# Binder variants against the UPF0223 protein AF331_07280

A phenylalanine in a loop near the N-terminus is the most distinctive residue of this site on AF331_07280, a UPF0223 protein from Bacillaceae. The loop presents hydrophobic side chains and backbone groups available for hydrogen bonding, and the helix after it adds an aliphatic patch bordered by glutamates.

Target sequence: MEYQYPFDIDWTTEEVIDVIAFFESIEQAYEKSIDRDVLMKKYKRFKEIVPGKADEKRICDEFQQSSGYSSYHVIKKMKDQPESGRISL

Starting design, a 93-residue minibinder: NNDNKEVVRSFYSEKVGLSVRIVLMKRGNIKRAVVVIRRDGEIIHVIDMEFDSVGEIVEEYLKETRGILSDEEIDVIKEYLEELLEEMDELLN

Predicted complex (target, then binder):
């Protein structure tokens, strides 16, 4: 099994774009708001690209370290809100 | 593979209404750039290339965005892109 790293240089262009889109949705949640269903869709796609929990933690921690935004808090808020609507931190 | 690195930056220009997100990645001697250009939340262009110097990325940006962006849009984004890419590449290396 090959090693996996944040923004793996071996990801396809589509995979890189979809990871970017996930973190952009986290930024939107902090800076304004994001639709819950859109966020959930981008999160599920992110998990397909980064299925390992250790890799997910490392990538999300690095994003938080650079941006100040916690993907964990955004995803938790989304999961705690089962109805459609806006997610805002 | 143990020296995989990446740097991510983004900017938005109110003047032309465009946002740009840049990912620079490095493994050993191989460097890759992915530049995503958005208008109104929609991706309008993506540059994905291997590079040795950031000047190569700027040249590809100019070539690929001709006919997609106006001359004003190109010039405004180019200025931000050049400054940011130099910083990012320094951090990457």
């Amino acid at each position: 099994m090959e090693y996996q790293y944040p923004f793996d240089i071996d990801w396809t262009t589509e995979e890189v774009i979809d990871v970017i889109a996930f973190f952009e949705s986290i930024e939107q949640a902090y800076e304004k708001s994001i639709d819950r269903d859109v966020l959930m869709k981008k999160y599920k796609r992110f998990k397909e690209i980064v299925p390992g929990k250790a890799d997910e933690k490392r990538i999300c921690d690095e994003f938080q370290q650079s941006s100040g935004y916690s993907s964990y808090h955004v995803i938790k808020k989304m999961k705690d809100q089962p109805e459609s609507g806006r997610i805002s931190l | 593979n143990n020296d995989n690195k990446e740097v991510v930056r983004s900017f938005y220009s109110e003047k032309v209404g465009l946002s740009v997100r840049i990912v620079l990645m490095k493994r050993g001697n191989i460097k890759r750039a992915v530049v995503v250009i958005r208008r109104d939340g929609e991706i309008i262009h993506v540059i994905d290339m291997e590079f040795d110097s950031v000047g190569e990325i700027v040249e590809e940006y100019l070539k690929e965005t001709r006919g997609i962006l106006s001359d004003e849009e190109i010039d405004v984004i180019k200025e931000y892109l050049e400054e940011l890419l130099e910083e990012m590449d320094e951090l990457l290396n």

All structures here are computed models of the binder with its target, and all binding outcomes are predictions drawn from them, not measurements.

The binder meets the site with four β-strands. Its Glu6, Val8, Val23 and Met25 gather around target Phe7, while its Arg27 and Arg32 engage the loop from Ile9 to Trp11. Binder Arg21, Val23, Val34, Arg38, Val46 and Asp48 face the target helix. Each variant makes one change to the running best, and a change is carried forward only if it improves predicted binding.

## 1. V23W

V23W, in the binder's second strand, is predicted to weaken binding. Val23 lies against target Phe7 and Ile20, spanning the loop and the helix. With tryptophan there, the binder can no longer be placed reliably on the target, so its new contacts are unknown. The indole is probably too bulky for a space that suits valine. The starting design remains the running best.

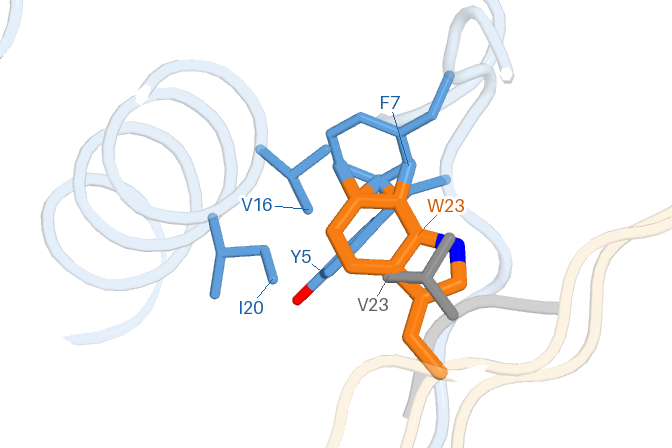
V23W, with the old side chain in gray, the new one in orange, and target Tyr5, Phe7, Val16 and Ile20 in blue. The close-ups each come from a single predicted structure, whose polar contacts are dashed; the description keeps to bonds found in a majority of the models.

## 2. N1T

Computed binding holds level with N1T, in the loop at the binder's N-terminus. Neither asparagine nor threonine keeps a consistent contact with the target, so this exchange of small polar side chains has little apparent means of affecting the interface. Asn1 stays.

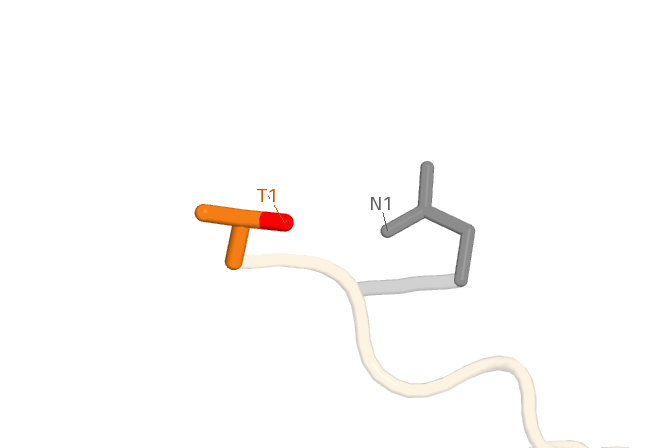
N1T, with the old binder laid onto the new pose and no target residue near enough to draw.

## 3. I30M

I30M, in the third strand, is predicted to be neutral. Ile30 only grazes target Ile9, whereas the longer, more flexible methionine settles against it. Binder Met25, Arg27 and Arg32 already contact that isoleucine, which may leave little to gain from covering it further. The change is not kept.

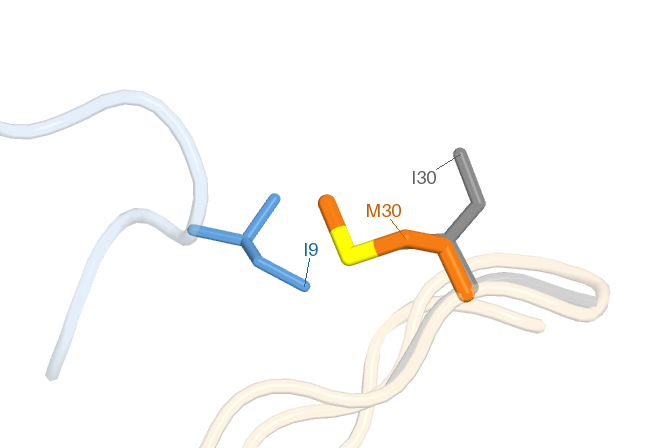
I30M beside target Ile9.

## 4. N4R

N4R leaves predicted binding about where it was. The position lies in the binder's opening loop, and neither the asparagine nor the longer, positively charged arginine finds a lasting partner on the target. The running best is still the starting design.

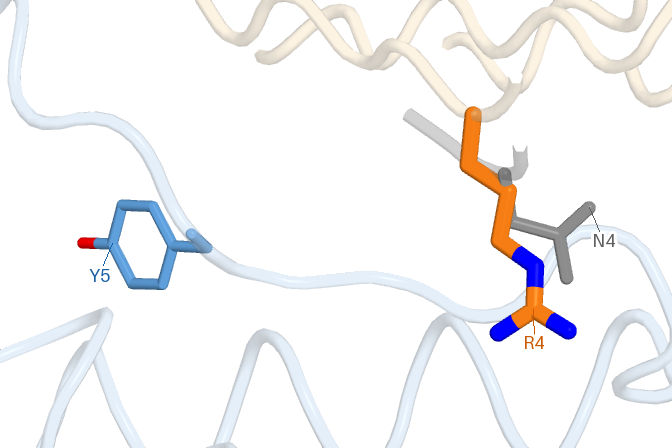
N4R, shown with target Tyr5.

## 5. E6S

With E6S, in the first strand, computed binding goes up. Glu6 rests against target Pro6 and Phe7, but its carboxylate is close to the like charge of target Glu62. Serine keeps the Phe7 contact, gives up Pro6 and removes that charge pairing. A smaller side chain probably fits better beside the target loop, and relief from repulsion may also help. The E6S variant becomes the running best.

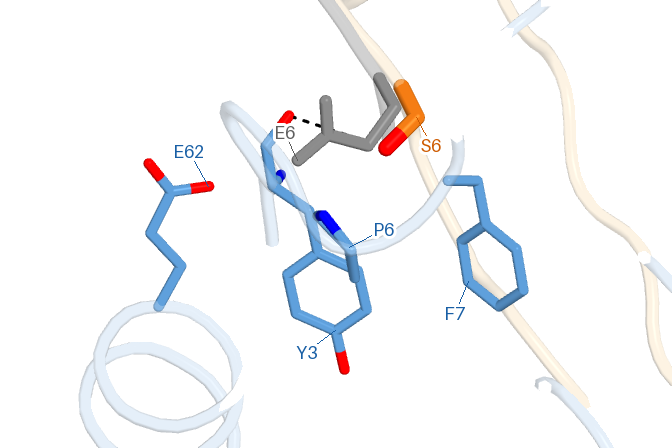
E6S among target Tyr3, Pro6, Phe7 and Glu62.

## 6. S6Y

S6Y is predicted to be deleterious. Where Ser6 touches target Phe7, tyrosine also reaches Pro6, Ile59 and Glu62, and it hydrogen-bonds to that glutamate. Elsewhere, binder Arg21 stops lying against target Glu24. The broader local contact does not pay off, perhaps because making room for the ring disturbs how the rest of the sheet sits. Ser6 is retained.

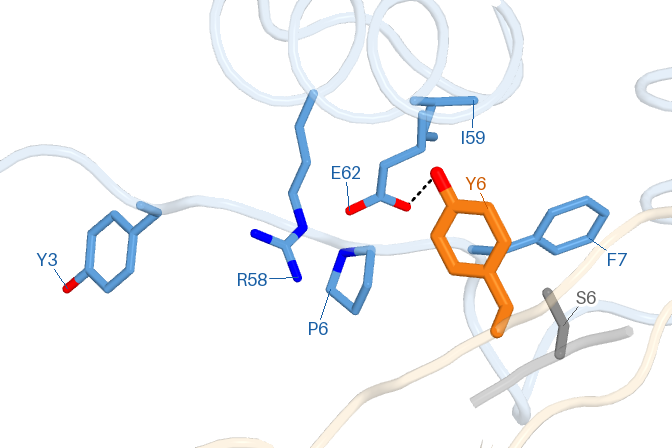
S6Y with target Tyr3, Pro6, Phe7, Arg58, Ile59 and Glu62.

## 7. S6I

Computed binding goes down sharply with S6I. Isoleucine touches target Phe7 as serine does, but the binder shifts on the target. Its Val8 and Val23 both lose Phe7, while its Met25 picks up target Val16. The larger, β-branched side chain seems to displace the sheet and break up the hydrophobic cluster around the phenylalanine. The running best keeps its serine.

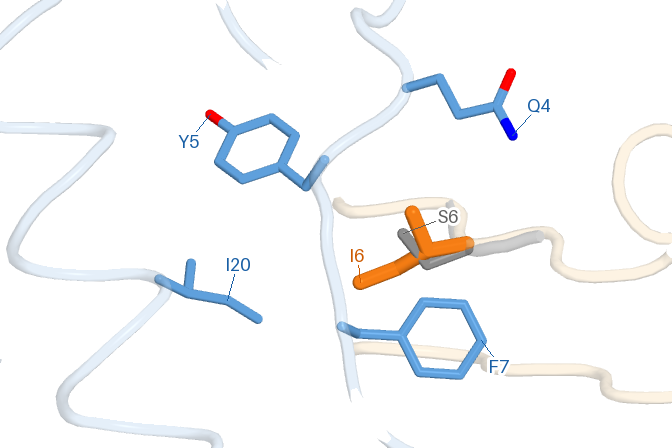
S6I, with the old binder laid onto the new pose, near target Gln4, Tyr5, Phe7 and Ile20.

## 8. R32S

R32S, in the third strand, is predicted to weaken binding greatly. Arg32 lies along target Ile9 and hydrogen-bonds to the backbone of Ile9 and Trp11. The serine variant yields no trustworthy model of the complex. Serine is presumably too short to reach the loop backbone or to replace the arginine's packing, and the change is dropped.

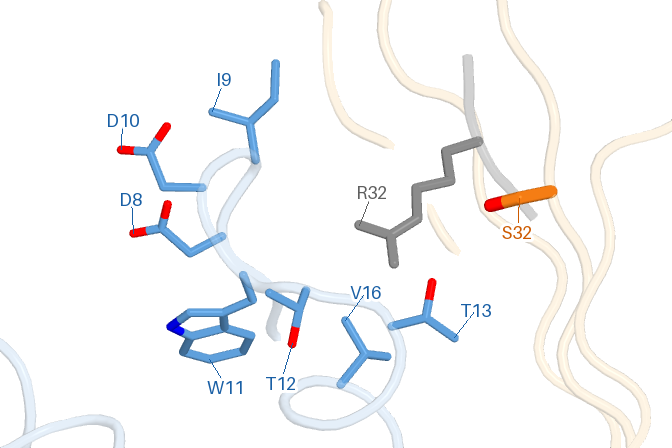
R32S with target Asp8 through Thr13 and Val16.

## 9. V34L

V34L, further along the third strand, lowers computed binding. Val34 sits against target Val16, and leucine keeps that contact while extending to Thr13. Binder Ile43 also gains target Ile17. However, binder Val23 loses target Ile20, and binder Arg21 loses its packing against Glu24 and its salt bridge to Glu27. The longer side chain may alter how the sheet rests along the target helix. Val34 stays.

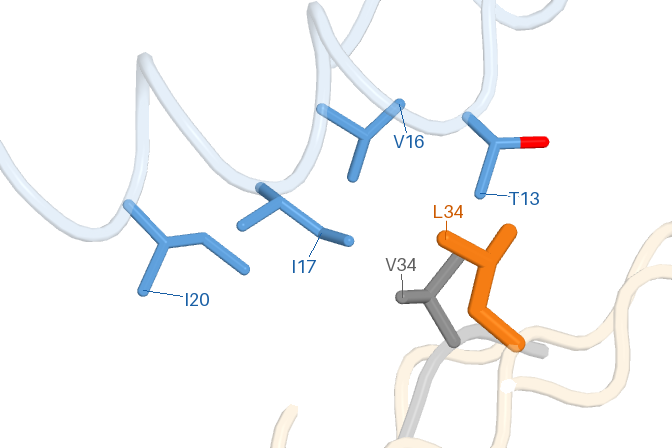
V34L facing target Thr13, Val16, Ile17 and Ile20.

## 10. L91E

The prediction for L91E, in the binder's second helix, is neutral. Leu91 brushes target Met1 and Glu2, and glutamate makes a similarly faint contact with target Gln4. A hydrogen bond appears between binder Ser10 and the backbone of target Met1, without an overall benefit. The position seems peripheral enough to accept a charge, but the change is not carried forward.

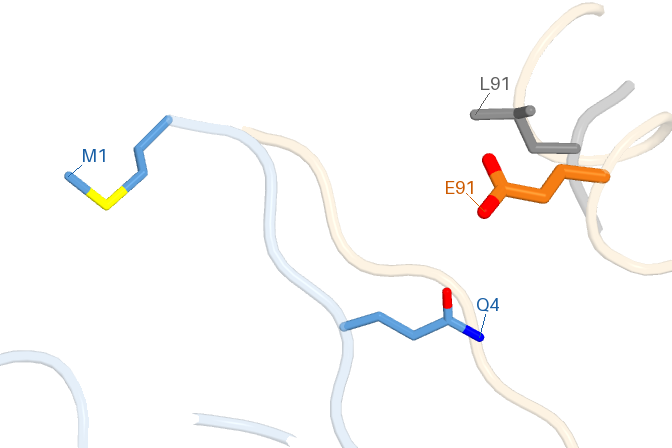
L91E near target Met1 and Gln4.

## 11. N4S

N4S makes no appreciable difference to computed binding. In the running best, this loop asparagine lightly touches target Gln4 and Ile9, while the shorter serine has no persistent contact. Those glancing interactions appear to contribute little. Asn4 remains in place.

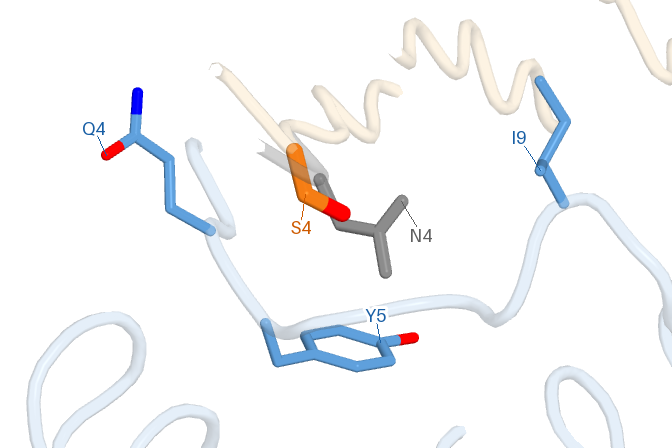
N4S alongside target Gln4, Tyr5 and Ile9.

## 12. R32K

R32K is predicted to be strongly deleterious. Lysine preserves the positive charge, the packing against target Ile9 and the hydrogen bond to the Trp11 backbone, but it loses the bond to the Ile9 backbone. Charge and reach therefore seem insufficient here. Arginine's flat guanidinium spreads its hydrogen-bond donors widely, which probably lets it bridge the loop in a way that lysine's compact amine does not. Arg32 is kept.

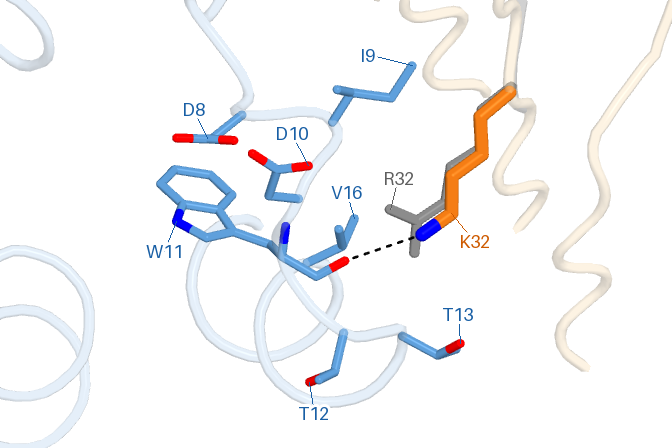
R32K beside target Asp8 through Thr13 and Val16.

## 13. S6Q

S6Q is expected to weaken binding. Glutamine lies against target Tyr5 and gives up the Phe7 contact that serine makes. Because it resembles glutamate without the charge, the result suggests that avoiding repulsion from target Glu62 is not the whole advantage of serine. Small size is the simplest explanation shared with the tyrosine and isoleucine variants. Ser6 stays.

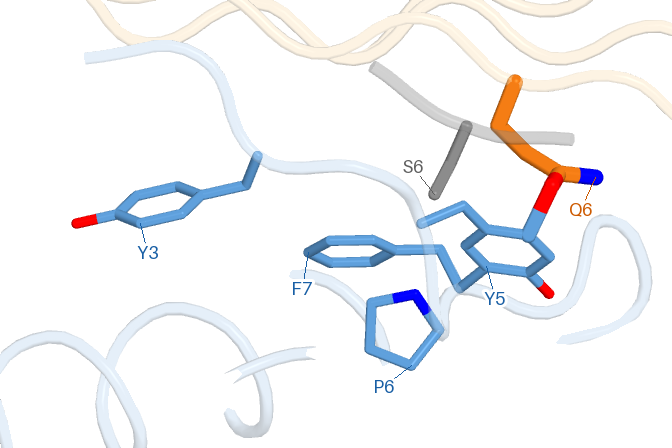
S6Q with target Tyr3, Tyr5, Pro6 and Phe7.

## 14. R38H

Predicted binding is essentially unchanged by R38H, in the third strand. Arg38 forms a salt bridge with target Glu24, which the shorter, mostly uncharged histidine only skims. Salt bridges at the rim of an interface often contribute little because water solvates the separated charges well, and that may be the case here. The running best retains Arg38.

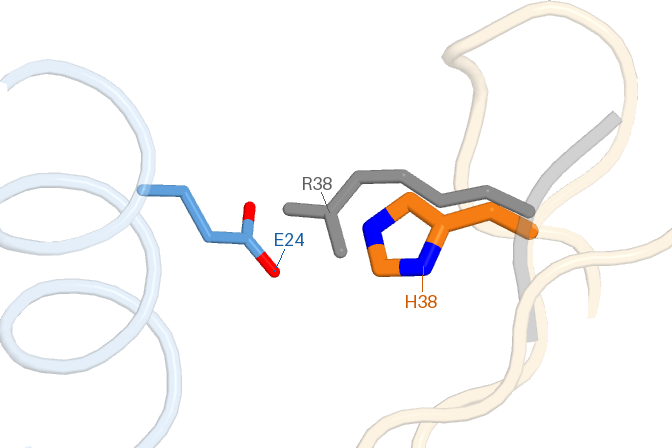
R38H opposite target Glu24.

## 15. V8I

V8I, in the first strand, is predicted to be neutral. Val8 contacts target Phe7, and isoleucine keeps that contact while also reaching target Met1 and Tyr5. There appears to be room for the extra carbon, though the contacts do not explain why it brings no gain. The change is set aside.

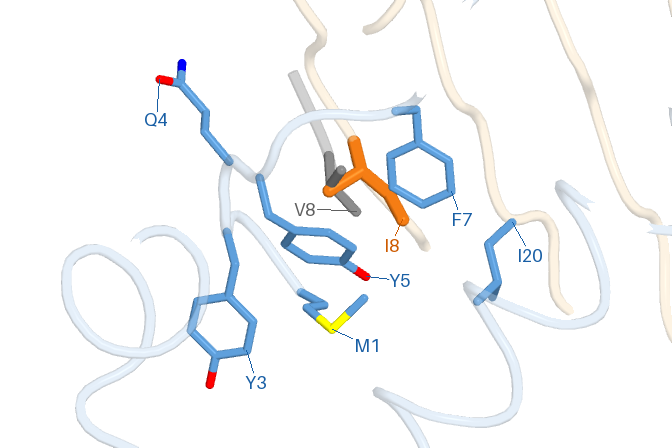
V8I among target Met1, Tyr3, Gln4, Tyr5, Phe7 and Ile20.

## 16. R32M

With R32M, computed binding falls steeply. The variant has no dependable position on the target, so its contacts cannot be read. Methionine could in principle mimic the aliphatic stretch of arginine that lies along target Ile9, but its side chain cannot donate hydrogen bonds to the backbone of Ile9 or Trp11. Taken with serine and lysine, this points to the guanidinium as the feature that matters. Arg32 remains.

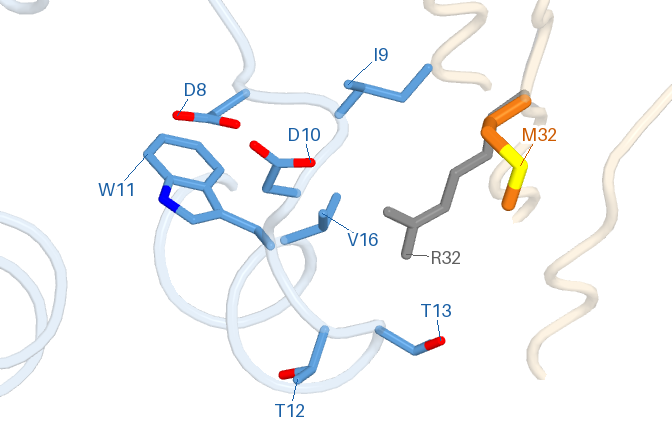
R32M near target Asp8 through Thr13 and Val16.

## 17. V7I

V7I neither raises nor lowers computed binding appreciably. Binder Val7 has no regular contact with the target, and isoleucine only just reaches target Tyr3 and Gln4. Side chains alternate faces along a β-strand, so this one probably points away from the surface that its first-strand neighbours present to target Phe7. The change is not kept.

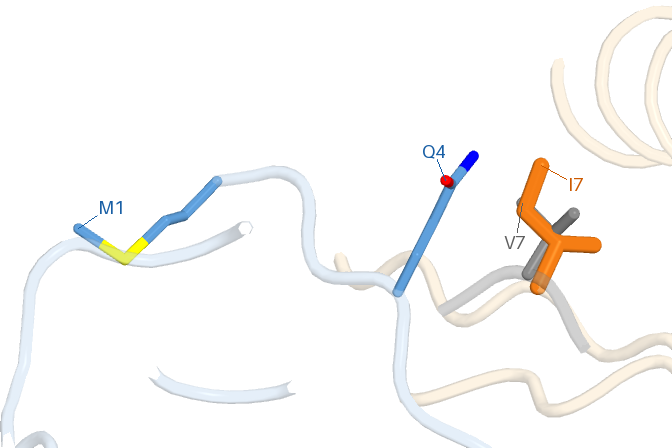
V7I with target Met1 and Gln4.

## 18. R21V

R21V, in the second strand, is predicted to strengthen binding. Arg21 lies across target Ile20 and Glu24 and forms salt bridges with Glu24 and Glu27, whereas valine keeps only the Ile20 contact. The contacts alone do not account for the gain. Valine favors β-strands and may cover the isoleucine without the cost of ordering and partly desolvating a long, charged side chain. The change is carried forward.

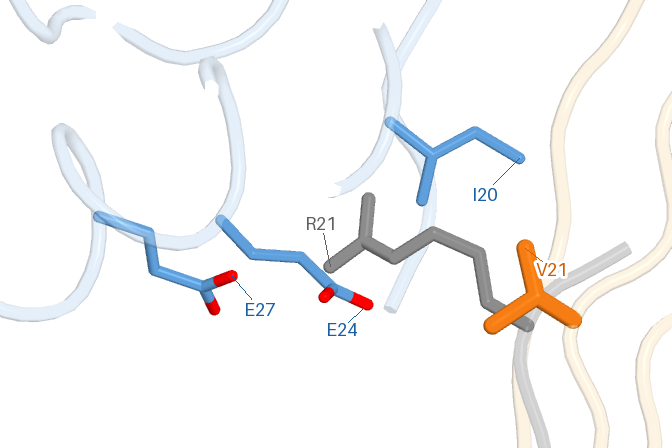
R21V facing target Ile20, Glu24 and Glu27.

## The best design

The best design overall is E6S/R21V, whose predicted binding is far stronger than that of the starting design.

Final sequence: NNDNKSVVRSFYSEKVGLSVVIVLMKRGNIKRAVVVIRRDGEIIHVIDMEFDSVGEIVEEYLKETRGILSDEEIDVIKEYLEELLEEMDELLN

Its interface is modelled with confidence. Binder Ser6 touches target Phe7 and, in this model, hydrogen-bonds to the backbone of Tyr5 and Phe7. Binder Ser10 makes a backbone hydrogen bond with target Met1, and binder Arg9 forms a salt bridge with target Glu2, although binder Glu87 places a like charge near that glutamate. Along the target helix, binder Ile43 and Val46 cover Ile17, and binder Asp48 hydrogen-bonds to Thr13.

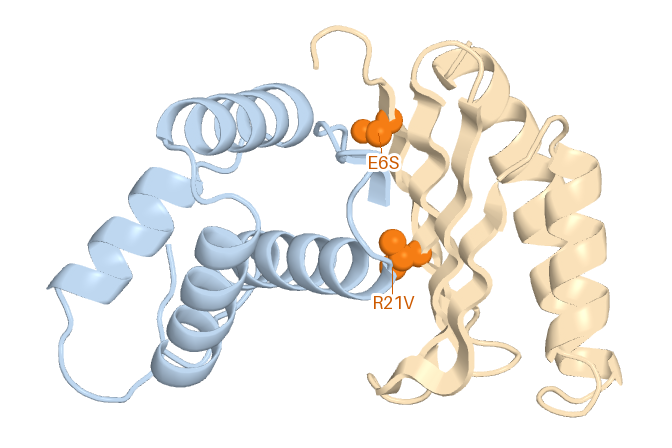
The whole final complex, with the target in pale blue, the binder in pale orange and the E6S/R21V side chains as orange spheres.

## What this target wants from a binder

The predictions favor a sheet of compact side chains, anchored to the target loop by an arginine. At binder position 32, that arginine bridges the backbone of target Ile9 and Trp11, and lysine, methionine and serine all carry a large predicted cost. At binder position 6, next to target Phe7, a small serine is preferred over glutamate, glutamine, tyrosine and especially isoleucine.

Across target Phe7, Val16 and Ile20, the models favor valine at binder positions 21, 23 and 34 over the alternatives tried. Extra bulk is best avoided at 23 and 34, while position 8 accepts valine or isoleucine. Binder Met25, Arg27, Val46 and Asp48 contact the target in both the starting and final models, but their preferences are untested.

Salt bridges from binder positions 21 and 38 to the glutamates of the target helix appear dispensable when either arginine is replaced alone. The changes at binder positions 1, 4, 7, 30 and 91 have little computed effect. Overall, the predictions favor preserving the arginine's backbone hydrogen bonds and the close fit around target Phe7 and Ile20 over reaching for more contacts with larger side chains.